# Binding a bacterial MarR-family regulator with a minibinder

A proline in a loop between two strands marked one edge of this site on a bacterial MarR-family transcriptional regulator, and arginines lined much of the rest. A 73-residue minibinder met this surface mainly through its first helix. None of the designs was made or assayed, so all structures and binding effects here are predictions.

Target sequence: MKSSEFKFPIDATIFLIGGKWKCSILCYLFEQPHRTGELRRAMADISQKVLTEQLRELESDGIIERTVYPEVPPRVEYKITDFGLSLEKIITAMCDWGHDNIETVTEARQRRLATTAHLFSE

Starting binder: PLDEVTNEVDDELDVYPITDPESFEAVWDTMLEVYEAQGGSPEVFEVIKEILLEYVKENFPEILEEAIEIVSQ

Here is the predicted structure of the unmutated complex.
């Protein structure tokens, strides 16, 4: 049995860009390079530690490039790679779909929260 | 100008993450160079202090008292 293989191709895509923060980070970087603090301010609810962890994973996976300029204090910039740019159309389509359907998805999330709260309250 | 100081703190933490009082003090000492380069501005000092203490409070609360002591010198 080849347990290290992705069973479905979509599983490889989700492995790479799944989670709460990665698609949003990439949306900013598709437009221009950014410093760490610019991304953190744009994504108001993310902590600095969590942001740098996400950025390191994206860098390790070859999606973004990290440049450290050896100043004191250092300057750190992130930019999309050619491999990362290949995701732009897919992520943009996901974002557009989310915008077009935000009310429906919000209602679905509220129904799940209400169902979950009901189960635990009984 | 305060946006740039905020970027500098976040960049320092990106390169040199805090995990203990010694690493906190090293980061603090580096950011004091920024404070002095800005002419000793009280606004810059408070921004640096606020960001670093909040980082400790969120991620390493067990060293918060030591961090407060370090920045109060």
């Amino acid at each position: 049995m080849k347990s290290s293989e992705f069973k479905f191709p979509i599983d490889a895509t989700i492995f790479l860009i799944g989670g709460k923060w990665k698609c949003s980070i990439l949306c900013y970087l598709f437009e221009q390079p950014h410093r760490t603090g610019e991304l953190r301010r744009a994504m108001a609810d993310i902590s600095q530690k969590v942001l740098t962890e996400q950025l390191r994973e994206l860098e390790s996976d070859g999606i973004i490039e990290r440049t450290v300029y050896p100043e004191v204090p250092p300057r750190v910039e992130y930019k999309i790679t050619d491999f990362g740019l290949s995701l732009e159309k897919i992520i943009t389509a996901m974002c557009d779909w989310g915008h077009d359907n935000i009310e429906t998805v919000t209602e679905a999330r509220q129904r799940r929260l209400a169902t979950t709260a009901h189960l635990f309250s009984e | 100008p305060l946006d740039e100081v905020t970027n500098e703190v976040d960049d320092e933490l990106d390169v040199y993450p805090i995990t203990d009082p010694e690493s906190f003090e090293a980061v603090w000492d580096t950011m004091l160079e920024v404070y002095e380069a800005q002419g000793g501005s009280p606004e810059v000092f408070e921004v640096i202090k606020e960001i670093l203490l909040e980082y400790v409070k969120e991620n390493f609360p067990e060293i918060l008292e030591e961090a407060i002591e370090i920045v109060s010198q």

Each trial changed the template, meaning the best binder so far, and was compared with it. Substitutions always refer to the binder.

## The arginine-bearing helix and the proline loop

Trial 1, D10Y in helix 1, lowered predicted affinity. The binder's Asp10 had formed a salt bridge with target Arg40 and a backbone hydrogen bond with Gln48. Tyrosine lay against both, and still against Gly37, but its packing apparently did not repay the lost polar bonds in this template.

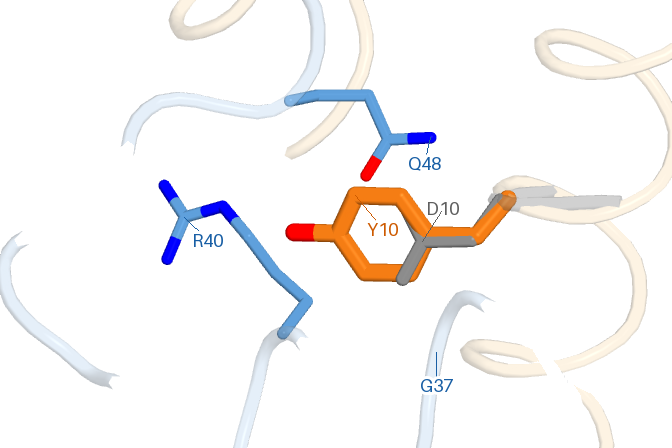
D10Y beside target Gly37, Arg40 and Gln48, with the old side chain gray, the new one orange and target residues blue. Here and below, any dashes link polar atoms that lie close in one sampled model; the text counts only contacts that most of the models share.

With T30M in helix 2, trial 2 weakened the modelled interaction. Threonine had rested on target Pro73, whereas the longer methionine only grazed Val72, perhaps leaving the loop less well supported.

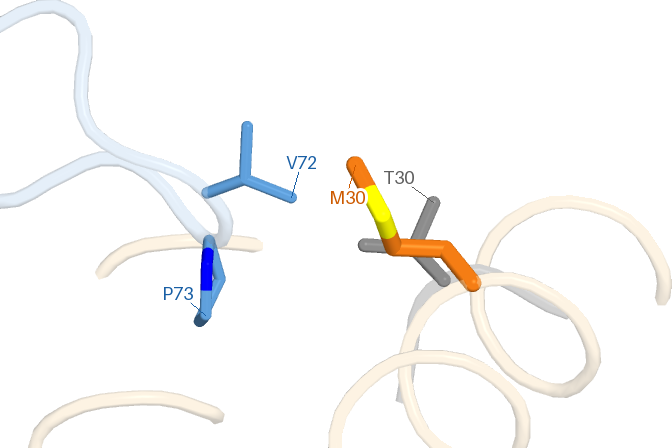
T30M near target Val72 and Pro73.

In trial 3, D10N made predicted affinity far lower. Asparagine resembles aspartate in size but lacks the charge that paired with target Arg40. That loss may have mattered, although the variant could not be placed reliably enough to read its contacts.

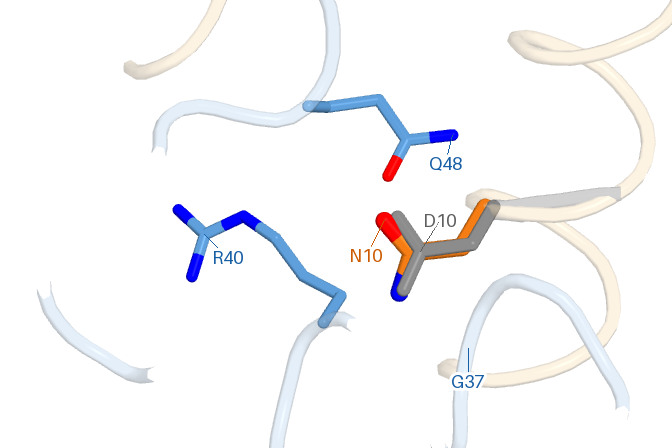
D10N with target Gly37, Arg40 and Gln48.

Trial 4 introduced E12Y in helix 1, and predicted affinity was essentially unchanged. Glutamate had only brushed target Pro73 and Pro74, while tyrosine settled against Pro74. Aromatic rings often pair well with proline, but this contact brought no net gain.

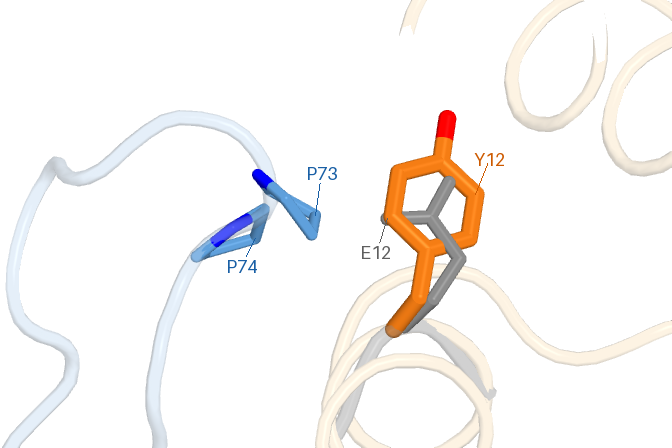
E12Y beside target Pro73 and Pro74.

E8Q, also in helix 1, strengthened the modelled interaction in trial 5. Both side chains leaned on target Pro73, and the binder's Tyr16 now reached Pro74. A neutral amide may sit more comfortably than a charge against a nonpolar ring. Gln8 entered the template.

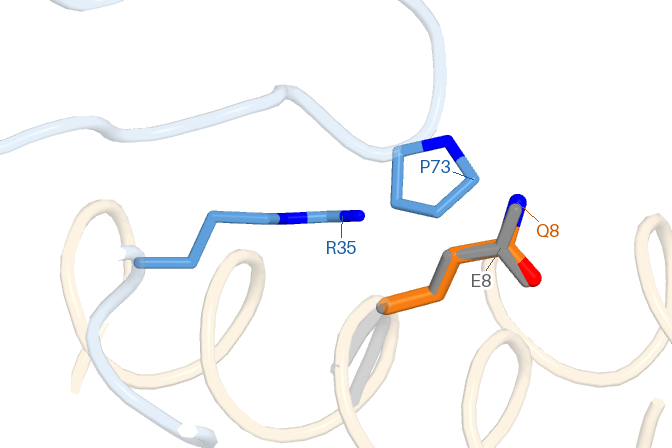
E8Q with target Arg35 and Pro73.

Trial 6 tested V15I at the end of helix 1, and predicted affinity fell sharply. Isoleucine kept valine's contact with target Pro74 and added Val76, but the binder's Glu12 and Thr30 came away from Pro73, and Tyr16 from Pro74. One extra carbon seemingly disturbed the fit around the whole loop.

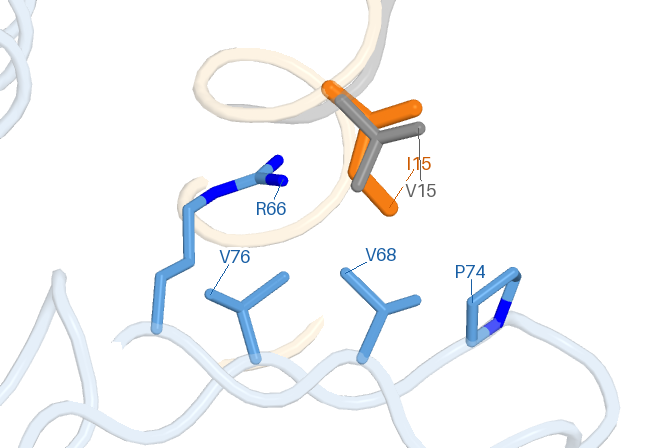
V15I among target Arg66, Val68, Pro74 and Val76.

## Helix 1 and the arginines

Trial 7 combined T6S and D10Y, and predicted affinity rose. Threonine had scarcely reached target Arg40 and Arg41, but serine hydrogen-bonded to Arg41, which also gained a salt bridge and a backbone hydrogen bond from the binder's Asp3. Tyr10 again gave up aspartate's polar bonds, this time covering target Thr36 as well as Gly37, Arg40 and Gln48.

The new bonds to Arg41 may have offset that loss. However, T6S was never tried alone, and the template had acquired Gln8 since trial 1, so the credit could not be divided. Both substitutions were carried forward.

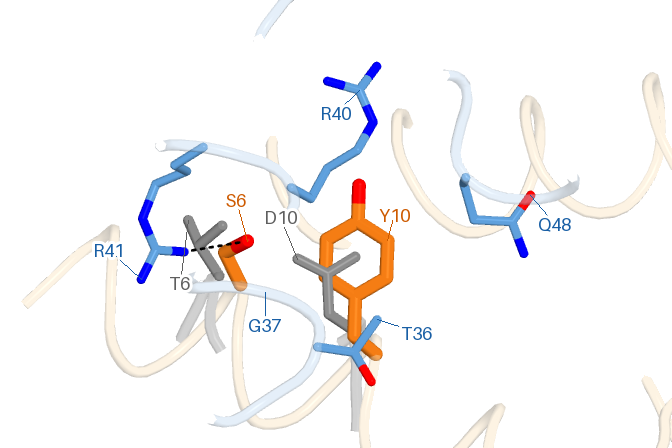
T6S and D10Y with target Thr36, Gly37, Arg40, Arg41 and Gln48.

Pairing D3N with E69A in trial 8 left the modelled interaction much weaker. Asparagine removed the charge that Asp3 had offered target Arg41, while Glu69, in binder helix 4, had no lasting contact to lose. Suspicion fell on position 3, but this pair gave no dependable pose and could not settle the matter.

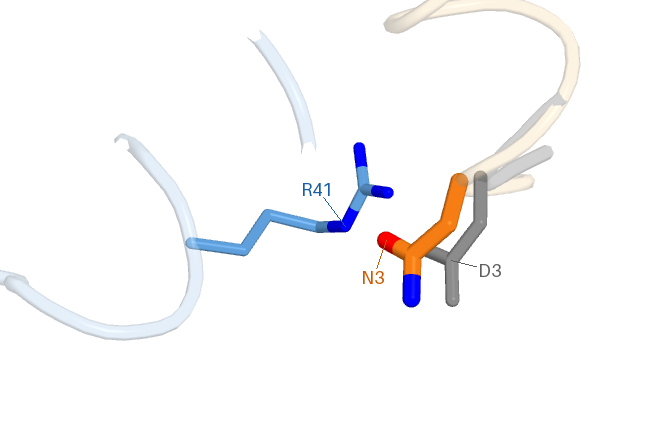
D3N near target Arg41, with the variant laid onto the earlier design's pose.

Trial 9, S6D with N7D, reduced predicted affinity. Both aspartates formed salt bridges with target Arg41, but the binder's Asp3 lost its own. Asn7 had also hydrogen-bonded to the backbone of target Glu38, whereas Asp7 brought a like charge close to that residue. Competition and repulsion plausibly outweighed the new pairings.

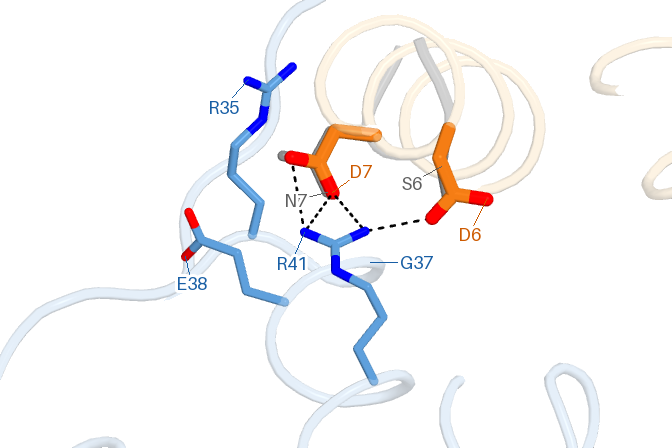
S6D and N7D with target Arg35, Gly37, Glu38 and Arg41.

The modelled interaction also weakened in trial 10, which joined D3N to E12Y. Asn3 still touched target Arg41, but without the salt bridge or backbone hydrogen bond. Position 12 shifted from target Pro73 to Pro74, and the binder's Tyr16 and Val34 lost contact with that loop. Either substitution could have contributed.

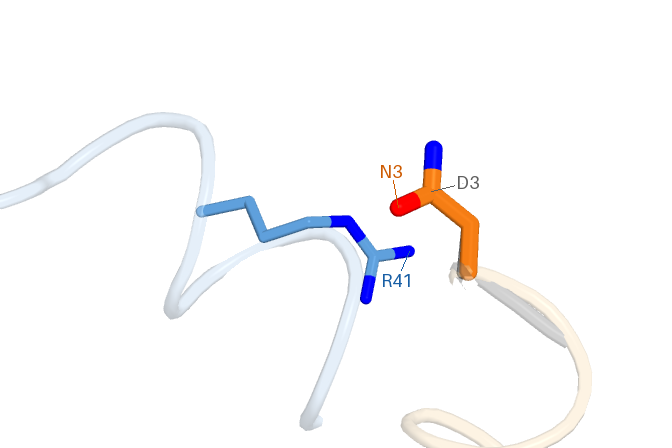
D3N beside target Arg41.

## The proline loop and the patch around Gln48

E12Y alone, in trial 11, gave lower predicted affinity. Glu12 rested on target Pro73 in this template, and tyrosine traded that contact for Pro74, which the binder's Tyr16 then left. Unlike in trial 4, the ring had established contacts to displace, which may explain the different outcome.

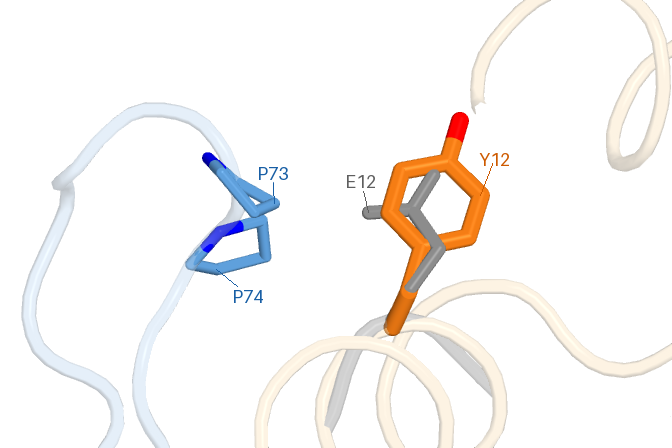
E12Y with target Pro73 and Pro74.

Trial 12 placed Y55W and E58L in helix 3, and the modelled interaction became weaker. Tryptophan lay against target Gln48 as tyrosine had, and leucine retained packing and a backbone-mediated hydrogen bond with Lys49. These similar contacts offered little explanation, although losing a negative charge near lysine may have hurt.

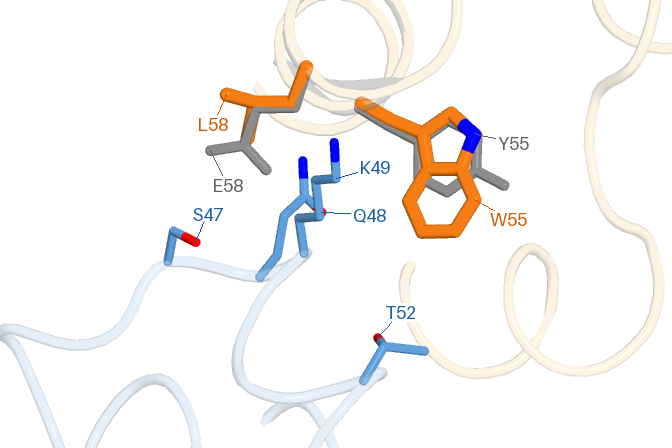
Y55W and E58L near target Ser47, Gln48, Lys49 and Thr52.

When T30M returned in trial 13, predicted affinity stayed about level. Threonine now only skimmed target Pro73, so there was probably less to lose than in trial 2. Methionine packed against Val72, while the binder's Glu12 left target Pro73 and Val15 left Val68. The template kept threonine.

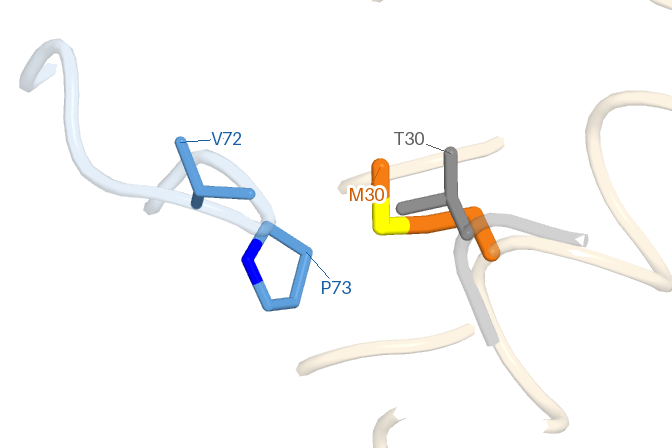
T30M beside target Val72 and Pro73.

## The centre of the site and its margins

D11E and T30V together lowered predicted affinity in trial 14. Glu11 preserved aspartate's salt bridge with target Arg35 and hydrogen bond to the Val76 backbone, but exchanged packing on Arg75 for contacts with Arg35, Thr36 and Gly37. Val30 sat against target Pro73. The binder's Asn7, Tyr10 and Glu12 each lost a contact, suggesting that the longer acid shifted helix 1, though neither substitution was isolated.

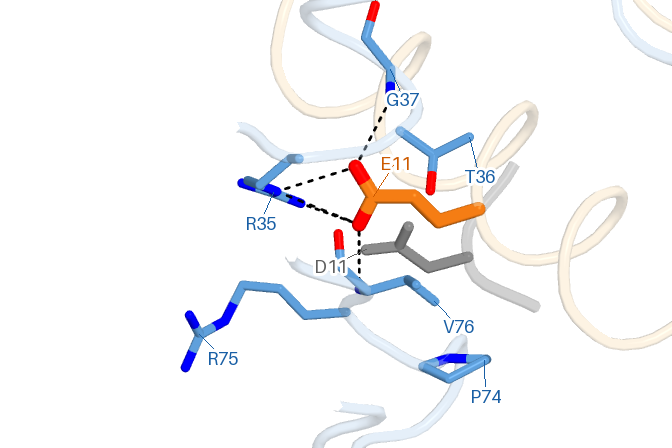
D11E among target Arg35, Thr36, Gly37, Pro74, Arg75 and Val76.

Trial 15 made F60R in the loop after helix 3, and the modelled interaction grew stronger. Neither phenylalanine nor arginine held a steady target contact in this template. The binder's Glu58 gained a hydrogen bond to target Ser47, so the benefit may have been indirect. Arg60 was retained.

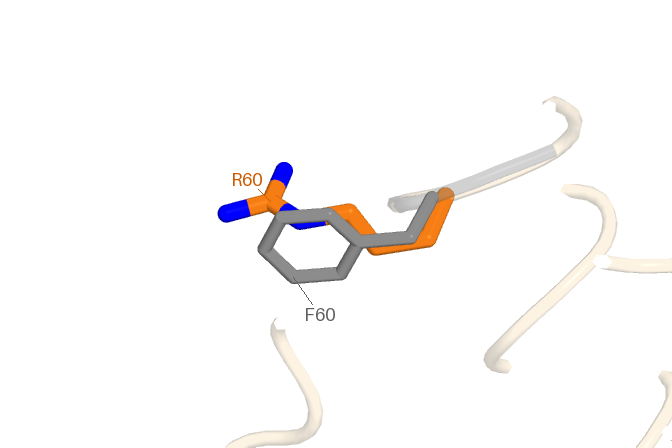
F60R, with no target residue close enough to be drawn.

In trial 16, D3N by itself made predicted affinity far lower. Asparagine stayed against target Arg41 but lost the salt bridge and backbone hydrogen bond. The binder's Tyr10 also left target Thr36, and Glu58 left Ser47 and Lys49. Every design carrying D3N had fared worse, suggesting that this charge helped anchor the wider interface.

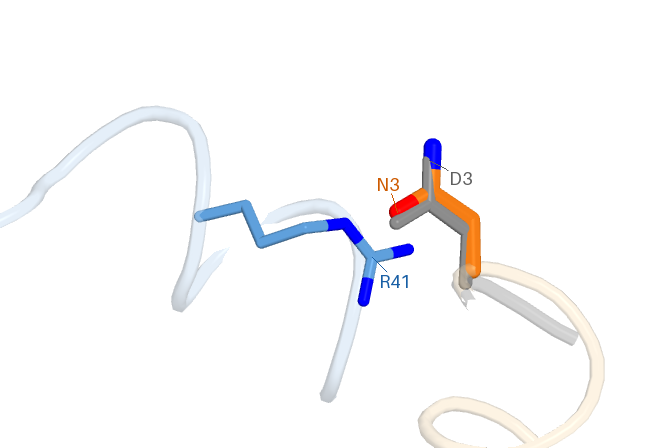
D3N next to target Arg41.

## The whole interface

The best design came from trial 15 and carried T6S, E8Q, D10Y and F60R. Its predicted affinity was far higher than that of the starting binder, and its interface was modelled with confidence.

Final binder: PLDEVSNQVYDELDVYPITDPESFEAVWDTMLEVYEAQGGSPEVFEVIKEILLEYVKENRPEILEEAIEIVSQ

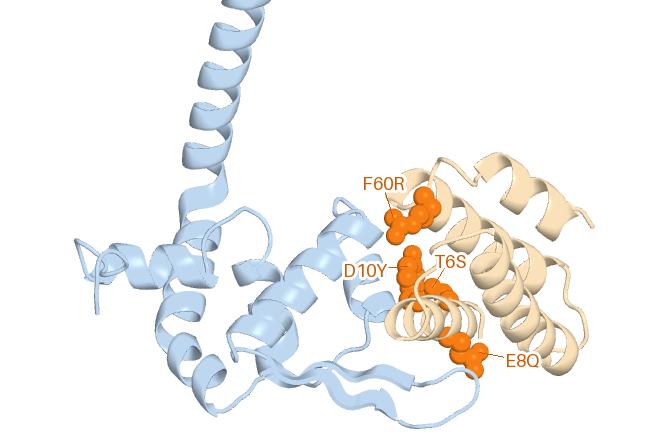
The final complex, with the target pale blue, the binder pale orange and side chains that differ from the start shown as orange spheres.

The predictions favored well-placed acids opposite the target's arginines: binder Asp3 at Arg41, Glu4 and Asp11 at Arg35, Asp14 at Arg56 and Arg66, and Glu54 at Arg40. Of these, only Asp3 was tested in isolation. Beside it, neutral hydrogen-bonding Ser6 and Asn7 did better than a pair of extra acids, and Tyr10 was favored only in the company of Ser6 and Gln8.

At the target's proline loop, the models preferred neutral Gln8 and compact Val15, with Tyr16 resting on Pro74. Binder Tyr55, Glu58 and Asn59 covered the patch from target Ser47 to Lys49, with arginine preferred to phenylalanine at nearby position 60. The predictions argued against asparagine at binder positions 3 or 10, crowding acids near target Glu38, and added bulk at binder positions 12, 15 or 30, which at best changed little.